# Mutating a minibinder against a 2'-5' RNA ligase family protein

The target is a 2'-5' RNA ligase family protein from Nitrospirales. Its binding site is formed mostly by loops, with contributions from strands and helices, and it mixes aromatic side chains with polar groups.

Target sequence: MIQYSGSPFSPSRQIWWAQMGNTYHLWLAPTGKAYDALMKTITDLSKAYHAPVFEPHVTLLGFLPGTEEDISVRSVQLGRSLPPFDILLTEPAFGNQYFQCVFLNAQETPAIMNAHERARSLFLKDPSLYKPHLSLLYGNYSIDVKEKITSTLTQALSFNFTVDTIHLIRSESEHPKDWTSILTAPLSG

The starting design was a three-helix minibinder of 64 residues: MTIIEELVEEIVEALNEAPKQMSKEEIKEAFDKVVKDYEKKKGKLSDDELDKLAKALYEAITTP

The predicted pose of the binder on its target:
Amino acid sequence: MIQYSGSPFSPSRQIWWAQMGNTYHLWLAPTGKAYDALMKTITDLSKAYHAPVFEPHVTLLGFLPGTEEDISVRSVQLGRSLPPFDILLTEPAFGNQYFQCVFLNAQETPAIMNAHERARSLFLKDPSLYKPHLSLLYGNYSIDVKEKITSTLTQALSFNFTVDTIHLIRSESEHPKDWTSILTAPLSG
Amino acid sequence: MTIIEELVEEIVEALNEAPKQMSKEEIKEAFDKVVKDYEKKKGKLSDDELDKLAKALYEAITTP
Repeated sequence: MIQYSGSPFSPSRQIWWAQMGNTYHLWLAPTGKAYDALMKTITDLSKAYHAPVFEPHVTLLGFLPGTEEDISVRSVQLGRSLPPFDILLTEPAFGNQYFQCVFLNAQETPAIMNAHERARSLFLKDPSLYKPHLSLLYGNYSIDVKEKITSTLTQALSFNFTVDTIHLIRSESEHPKDWTSILTAPLSG
Repeated sequence: MTIIEELVEEIVEALNEAPKQMSKEEIKEAFDKVVKDYEKKKGKLSDDELDKLAKALYEAITTP
């Protein structure tokens, strides 16, 4: 380990920190026809752009603090406090981050925004801007490519689906093949 | 909203407005610029606050 005199934000180390150990995230997942359609789109884009395939989801809250055991207990507790609710997917968009490359926005309904806030409160995470979305493609592509993809998607992908579970995901690396659903907690509030 | 949250959102907005996805080096430059500008106006951030800012930025851009 190379040490620097001064700030831990030294250009050579802190900003490029890689994932160090497991991370934990709460996901909302489509089922049925919504799952089939979204999974097909993700798979088609994966083939067309040689990108990783992954399960369709909306992240409710990422980077949960604590041990796996503590996180698991709190995830079940969260589910007991929330009723099932709808996810309303809206327009496609693109961004400029690897995991926010091409995605569908989700409407910021009172239900999903309250669910996020309850999760943040339960896990003692600081408030932040929450923009729910469902990714379709991960990567780094030119703006022309992303514009083409999103314009094509506007024809087909207005999905609503009901969630009645939350999924606790353990991530062992940045690669989707290393992401595991280790717990599914009912929304029974 | 905490100052950490405000600074993260400022940095993320800069990353999203860039013409292409920023490299790790470019992200570091954006982070340093935002911190320097803040400290010029508002006073030094502690090492603990800088660590929290770096962690929050990492999480904001890498949540799957």

Every structure and binding outcome here was computed, not measured. Each step mutated the incumbent, meaning the best design so far, and was compared with it.

At the start, the binder's helix 1 and the loop after it lay against target N96 and Q97. Helix 2 touched target F9 and W16, helix 3 met W17, F63 and K125, and the C-terminal tail reached H25, T59 and W179.

## Step 1: I27V

Binder I27, in helix 2, had no steady target contact. Shortening it to valine was predicted to be tolerated, and the incumbent stayed. V27 packed against target I15 and binder D51 gained a salt bridge to R13, while binder Q21 left Q97. These changes may have roughly canceled.

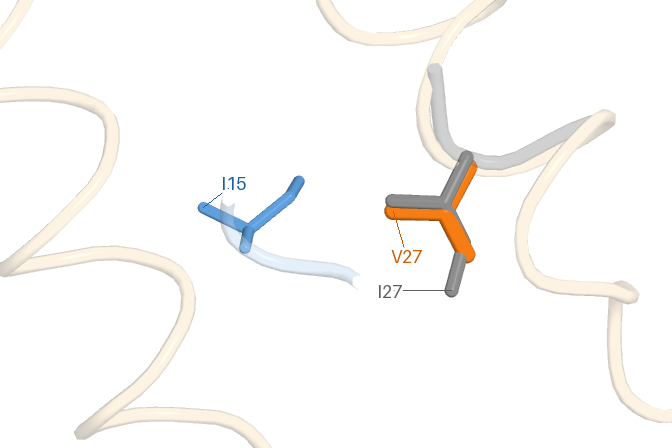
I27V beside target I15, with the old side chain in gray, the new one in orange and target residues in blue. Here and below, any dashes link polar atoms that lie close in one sampled model; the text counts only contacts that most of the models share.

## Step 2: T62N

Binder T62, at the end of helix 3, only grazed target F63 and F99. The asparagine variant outperformed the incumbent in silico and replaced it.

N62 packed on F63. Elsewhere, binder D32 gained a hydrogen bond to target S7, and binder Q21 traded packing on N96 for Y98. Asparagine lacks threonine's beta branch and ends in a flat amide, which may fit better against an aromatic ring.

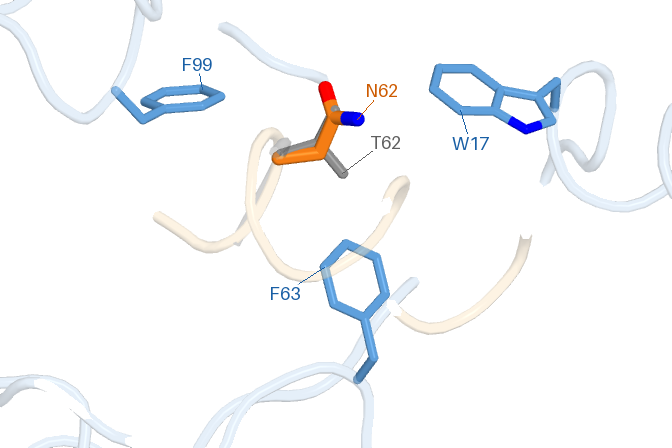
T62N with target W17, F63 and F99.

## Step 3: I27L+D47L+L57P

In the new incumbent, binder I27 and the helix 3 residue L57 both packed on target W17. Binder D47, also in helix 3, made a backbone hydrogen bond to R13. Predicted affinity fell sharply with the triple mutation, which was discarded.

L27 still touched W17, but L47 and P57 had no steady contacts. The pose shifted, and binder L15 lost N96 and Q97. Proline cannot donate a helical backbone hydrogen bond, so distortion of helix 3 is a plausible cause, although L57P was not tested alone.

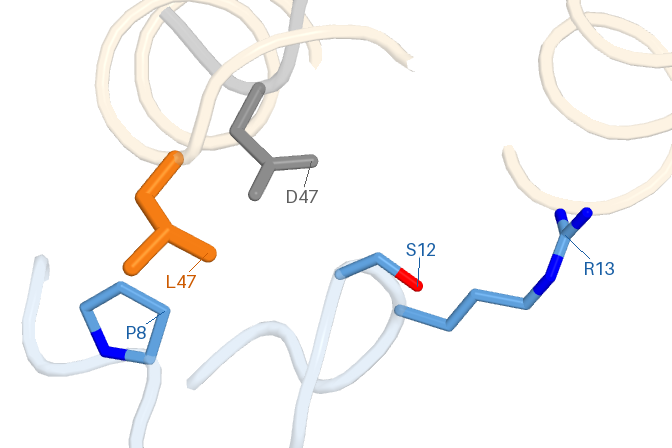
D47L with target P8, S12 and R13.

## Step 4: E9Q+N16T+K28Y

In helix 1, binder E9 packed on target L129 and formed a salt bridge with K131, while N16 packed on target N96 and hydrogen-bonded to its backbone. Binder K28, in helix 2, touched F9 and hydrogen-bonded to Q14. The combination was computed to be strongly unfavorable and was dropped.

Q9 kept L129 but, being uncharged, lost the salt bridge. T16 scarcely reached N96, and Y28 packed on W17 instead of lysine's partners. Each position gave up a polar interaction, and these losses may have added up.

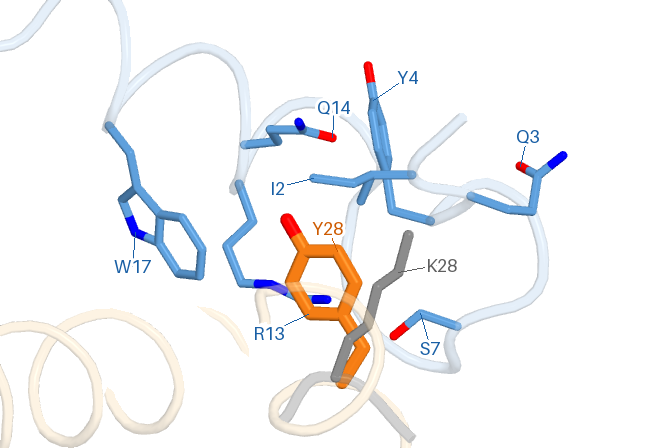
K28Y with target residues including Y4, R13, Q14 and W17.

## Step 5: P19E+K20Y+M22P

These mutations lay in the binder loop between helices 1 and 2. P19 and M22 had no steady contacts, and K20 merely brushed target N96. Together they were predicted to boost binding, and all three joined T62N in the incumbent.

E19 packed on target S142 and I143 and hydrogen-bonded to the I143 backbone, including through its own backbone. Y20 lay against N140, Y141 and S142, with a backbone hydrogen bond to N96, while P22 packed on N96. Binder L15 and Q21 lost their packing on Q97.

Replacing proline frees a backbone NH, tyrosine offers a broad packing surface, and a new proline can stiffen a loop. Any of these could have helped, so the credit belongs to the set.

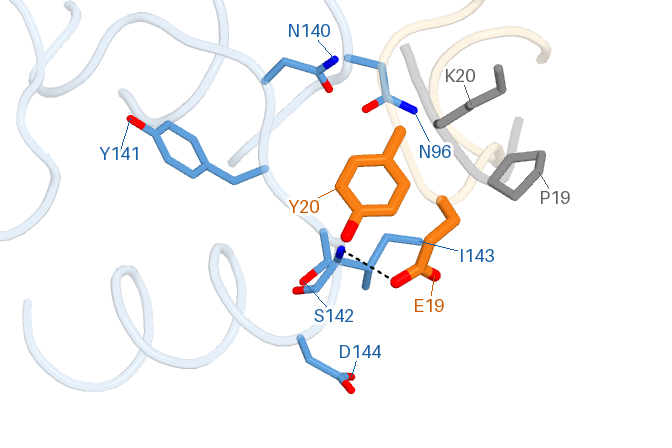
K20Y and P19E with target N96 and the stretch from N140 to D144.

## Step 6: F31Y

Binder F31, in helix 2, had no steady contact in this incumbent. Adding a hydroxyl left predicted affinity about level, and the mutation was not kept. Y31 packed on target F9, while binder V8 lost L129. The new aromatic contact apparently brought no net benefit.

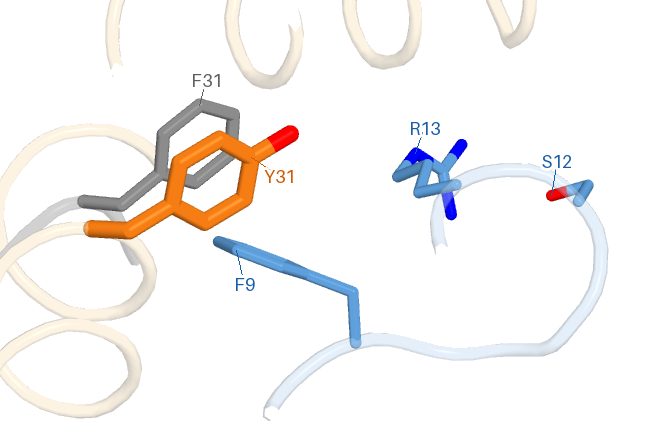
F31Y with target F9, S12 and R13.

## Step 7: K24Y

Binder K24, also in helix 2, likewise lacked a steady partner. Tyrosine was computed to be neutral, so lysine remained. Y24 packed on target F9 and W17, and binder F31 reached P8, but V8 again lost L129. The target's N-terminal segment may be too mobile to reward extra packing.

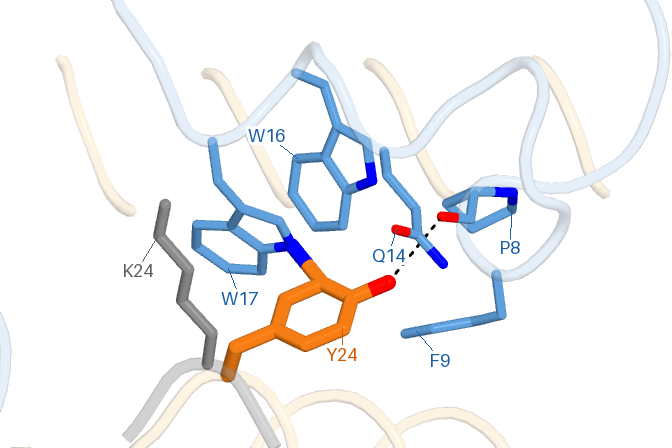
K24Y with target P8, F9, Q14, W16 and W17.

## Step 8: I27L

Binder I27 now packed on target W16. Its isomer leucine performed about as well in silico, without displacing the incumbent. L27 touched P8 and W17 instead, suggesting that a similarly sized aliphatic group could find equivalent packing. This also made I27L a less likely culprit in step 3, although the background differed.

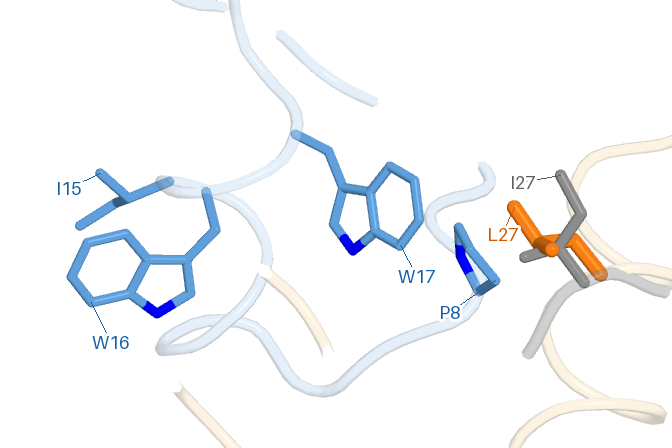
I27L with target P8, I15, W16 and W17.

## Step 9: I27F

The same isoleucine, resting on target W16, was changed to phenylalanine. This was predicted to be severely damaging and was rejected.

F27 packed on W17, but the pose shifted. Binder T2 and E5 lost P127, and E5 also lost S128. Since valine and leucine were tolerated, the larger, rigid ring probably could not fit without moving the binder.

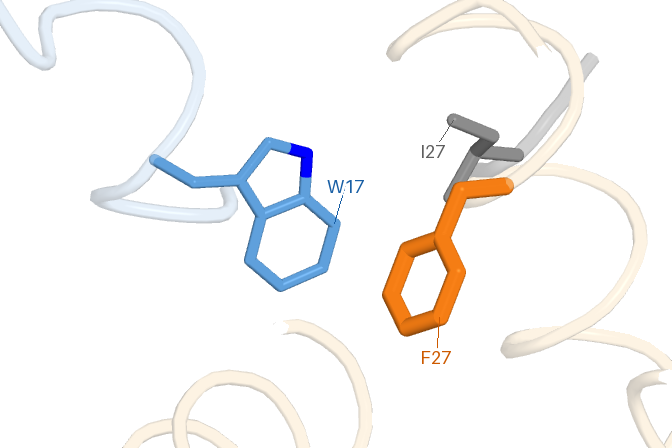
I27F near target W17, with the old binder laid onto the new pose.

## Step 10: N16D+K24Y+P64A

Binder N16 packed on target G95 and hydrogen-bonded to Q97 and the N96 backbone, while K24 had no steady contact. The terminal P64 packed on H25, F99 and W179, with backbone hydrogen bonds to W27 and T59. Predicted affinity hardly changed with the three mutations, and none was retained.

The pose shifted. D16 kept only the N96 bond, and Y24 touched F9. A64 still packed on F99 and W179, but its backbone bonded to H57, and binder T63 gained a backbone bond to Q100. The tail seemed able to settle into an alternative arrangement.

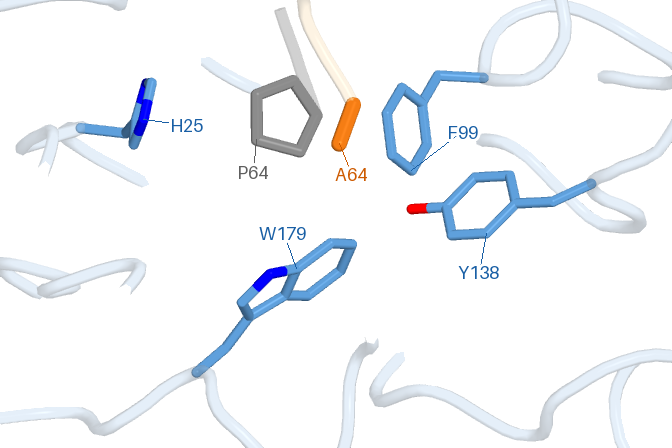
P64A with target H25, F99, Y138 and W179.

## Step 11: F31L

Binder F31, still without a steady partner, became leucine. The swap was predicted to be tolerated, and the incumbent stood. L31 packed on target F9, and binder D32 hydrogen-bonded to S7. As with tyrosine, reaching F9 seemed to matter little.

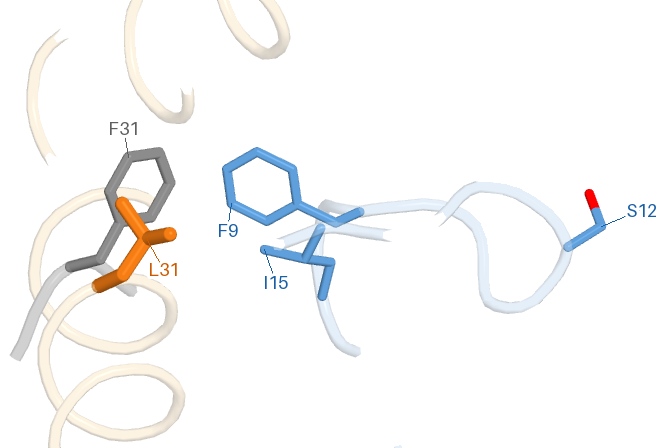
F31L with target F9, S12 and I15.

## Step 12: Q21Y+A54T+P64V

Binder Q21 packed on target N140 and made a backbone hydrogen bond to it. A54, in helix 3, had no steady contact, and P64 sat against H25, F99 and W179. This variant underperformed badly in silico and was set aside.

Y21 added contacts with N96 and Q97, T54 touched W16, and V64 kept proline's partners. However, the pose shifted: binder E19 lost S142, Y20 lost N140, and V8 lost L129. Extra bulk at 21 or 54 may have displaced the loop, but no mutation was isolated.

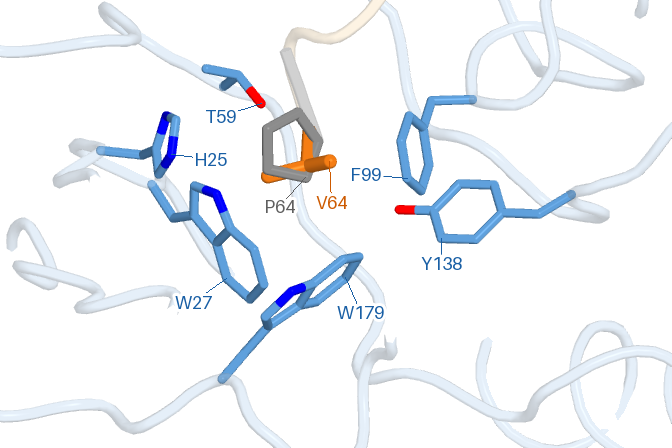
P64V with target H25, W27, T59, F99, Y138 and W179.

## Step 13: V8W+L15F+D47S

In helix 1, binder V8 packed on target L129, and L15 made a backbone hydrogen bond to N96. D47 had no steady contact. The set was predicted to diminish binding greatly, so the incumbent remained.

W8 and F15 kept those interactions, and S47 had no steady partner. Elsewhere, binder T2 lost P127 and A60 lost its backbone bond to Q100, although Q21 gained contacts. The large rings may have crowded helix 1, but the contacts do not explain so large a drop.

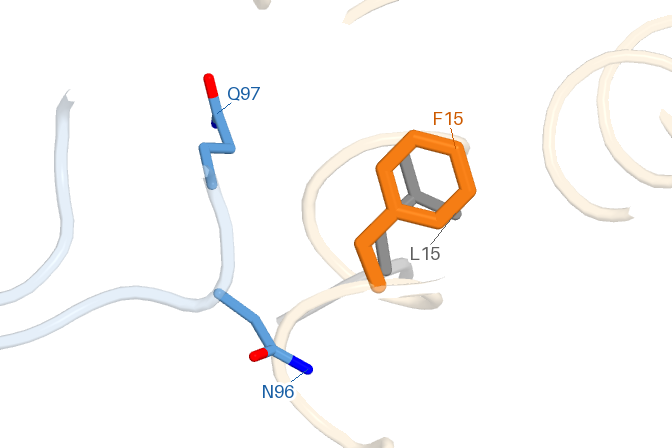
L15F with target N96 and Q97.

## Step 14: D51R

Binder D51, in helix 3, only skimmed target S12. Reversing its charge made little predicted difference, and aspartate stayed. R51 found no steady partner, consistent with a position at the margin of the interface.

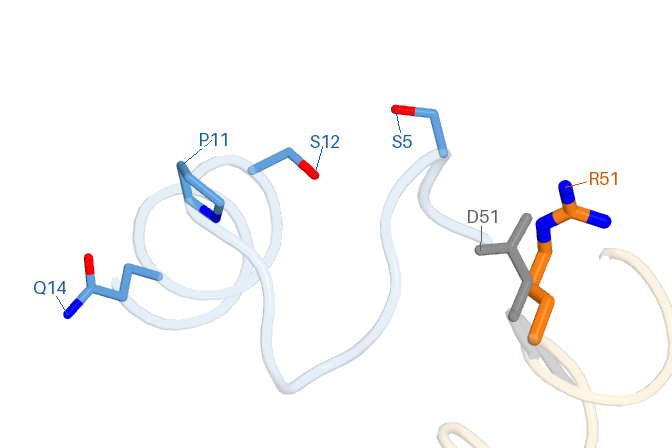
D51R with target S5, P11, S12 and Q14.

## Step 15: V12A

Binder V12, in helix 1, made only a glancing contact with target Q97. With alanine, predicted affinity fell steeply, and the mutation was rejected. A12 had no steady contact, but so small a change at the interface hardly accounts for the result. Valine may instead support the binder's own core or position helix 1.

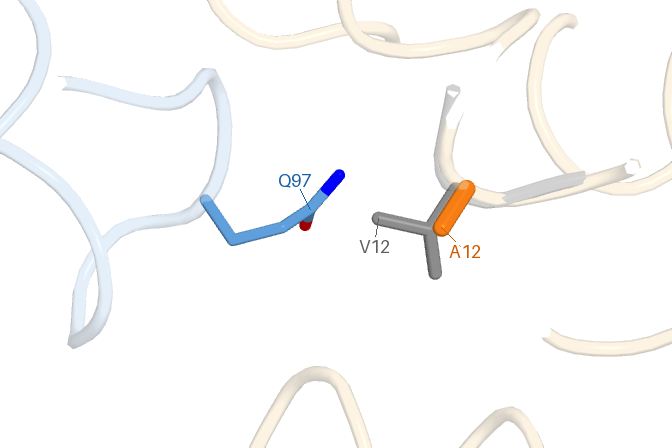
V12A beside target Q97.

## The resulting design

The best design came from step 5 and carried P19E+K20Y+M22P+T62N. It outperformed the start in silico, and its interface was predicted with confidence.

Final sequence: MTIIEELVEEIVEALNEAEYQPSKEEIKEAFDKVVKDYEKKKGKLSDDELDKLAKALYEAINTP

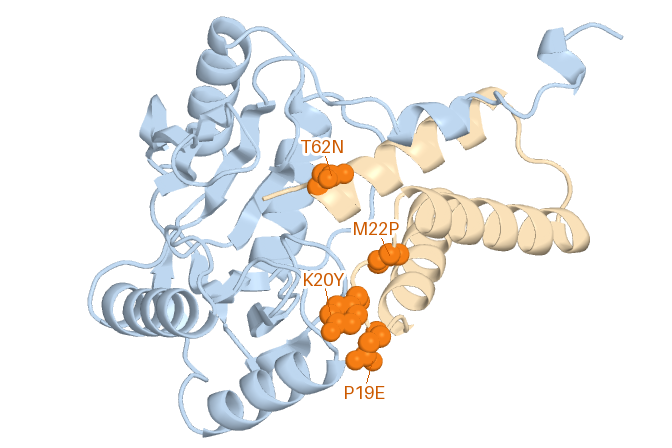
The final complex, with the target in pale blue, the binder in pale orange and side chains that differ from the start as orange spheres.

## What this target wants from a binder

The predictions favor a binder loop that engages target N96 and the stretch from N140 to I143 through both packing and backbone hydrogen bonds. Glutamate at 19, tyrosine at 20 and proline at 22 did this as a set, with glutamine retained at 21.

At the other end, they favor asparagine over threonine at binder 62, against target F63. Nearby, binder Y58 and E59 also packed on F63, and E59 paired with K125. A compact residue at 64 met F99 and W179, with alanine tolerated in one combination.

Helix 1 is best left with valine at 12 and, on less direct evidence, an acid at 9 facing target K131 and a side chain at 16 that can bond to the N96 backbone. Binder 27 suits a modest aliphatic residue, whereas the changes tried at 24, 31 and 51 offered no predicted gain.

The predictions argue against phenylalanine at 27 and alanine at 12. Proline inside helix 3 and large rings at 8, 15 or 21 also warrant caution, although these were seen only in combinations.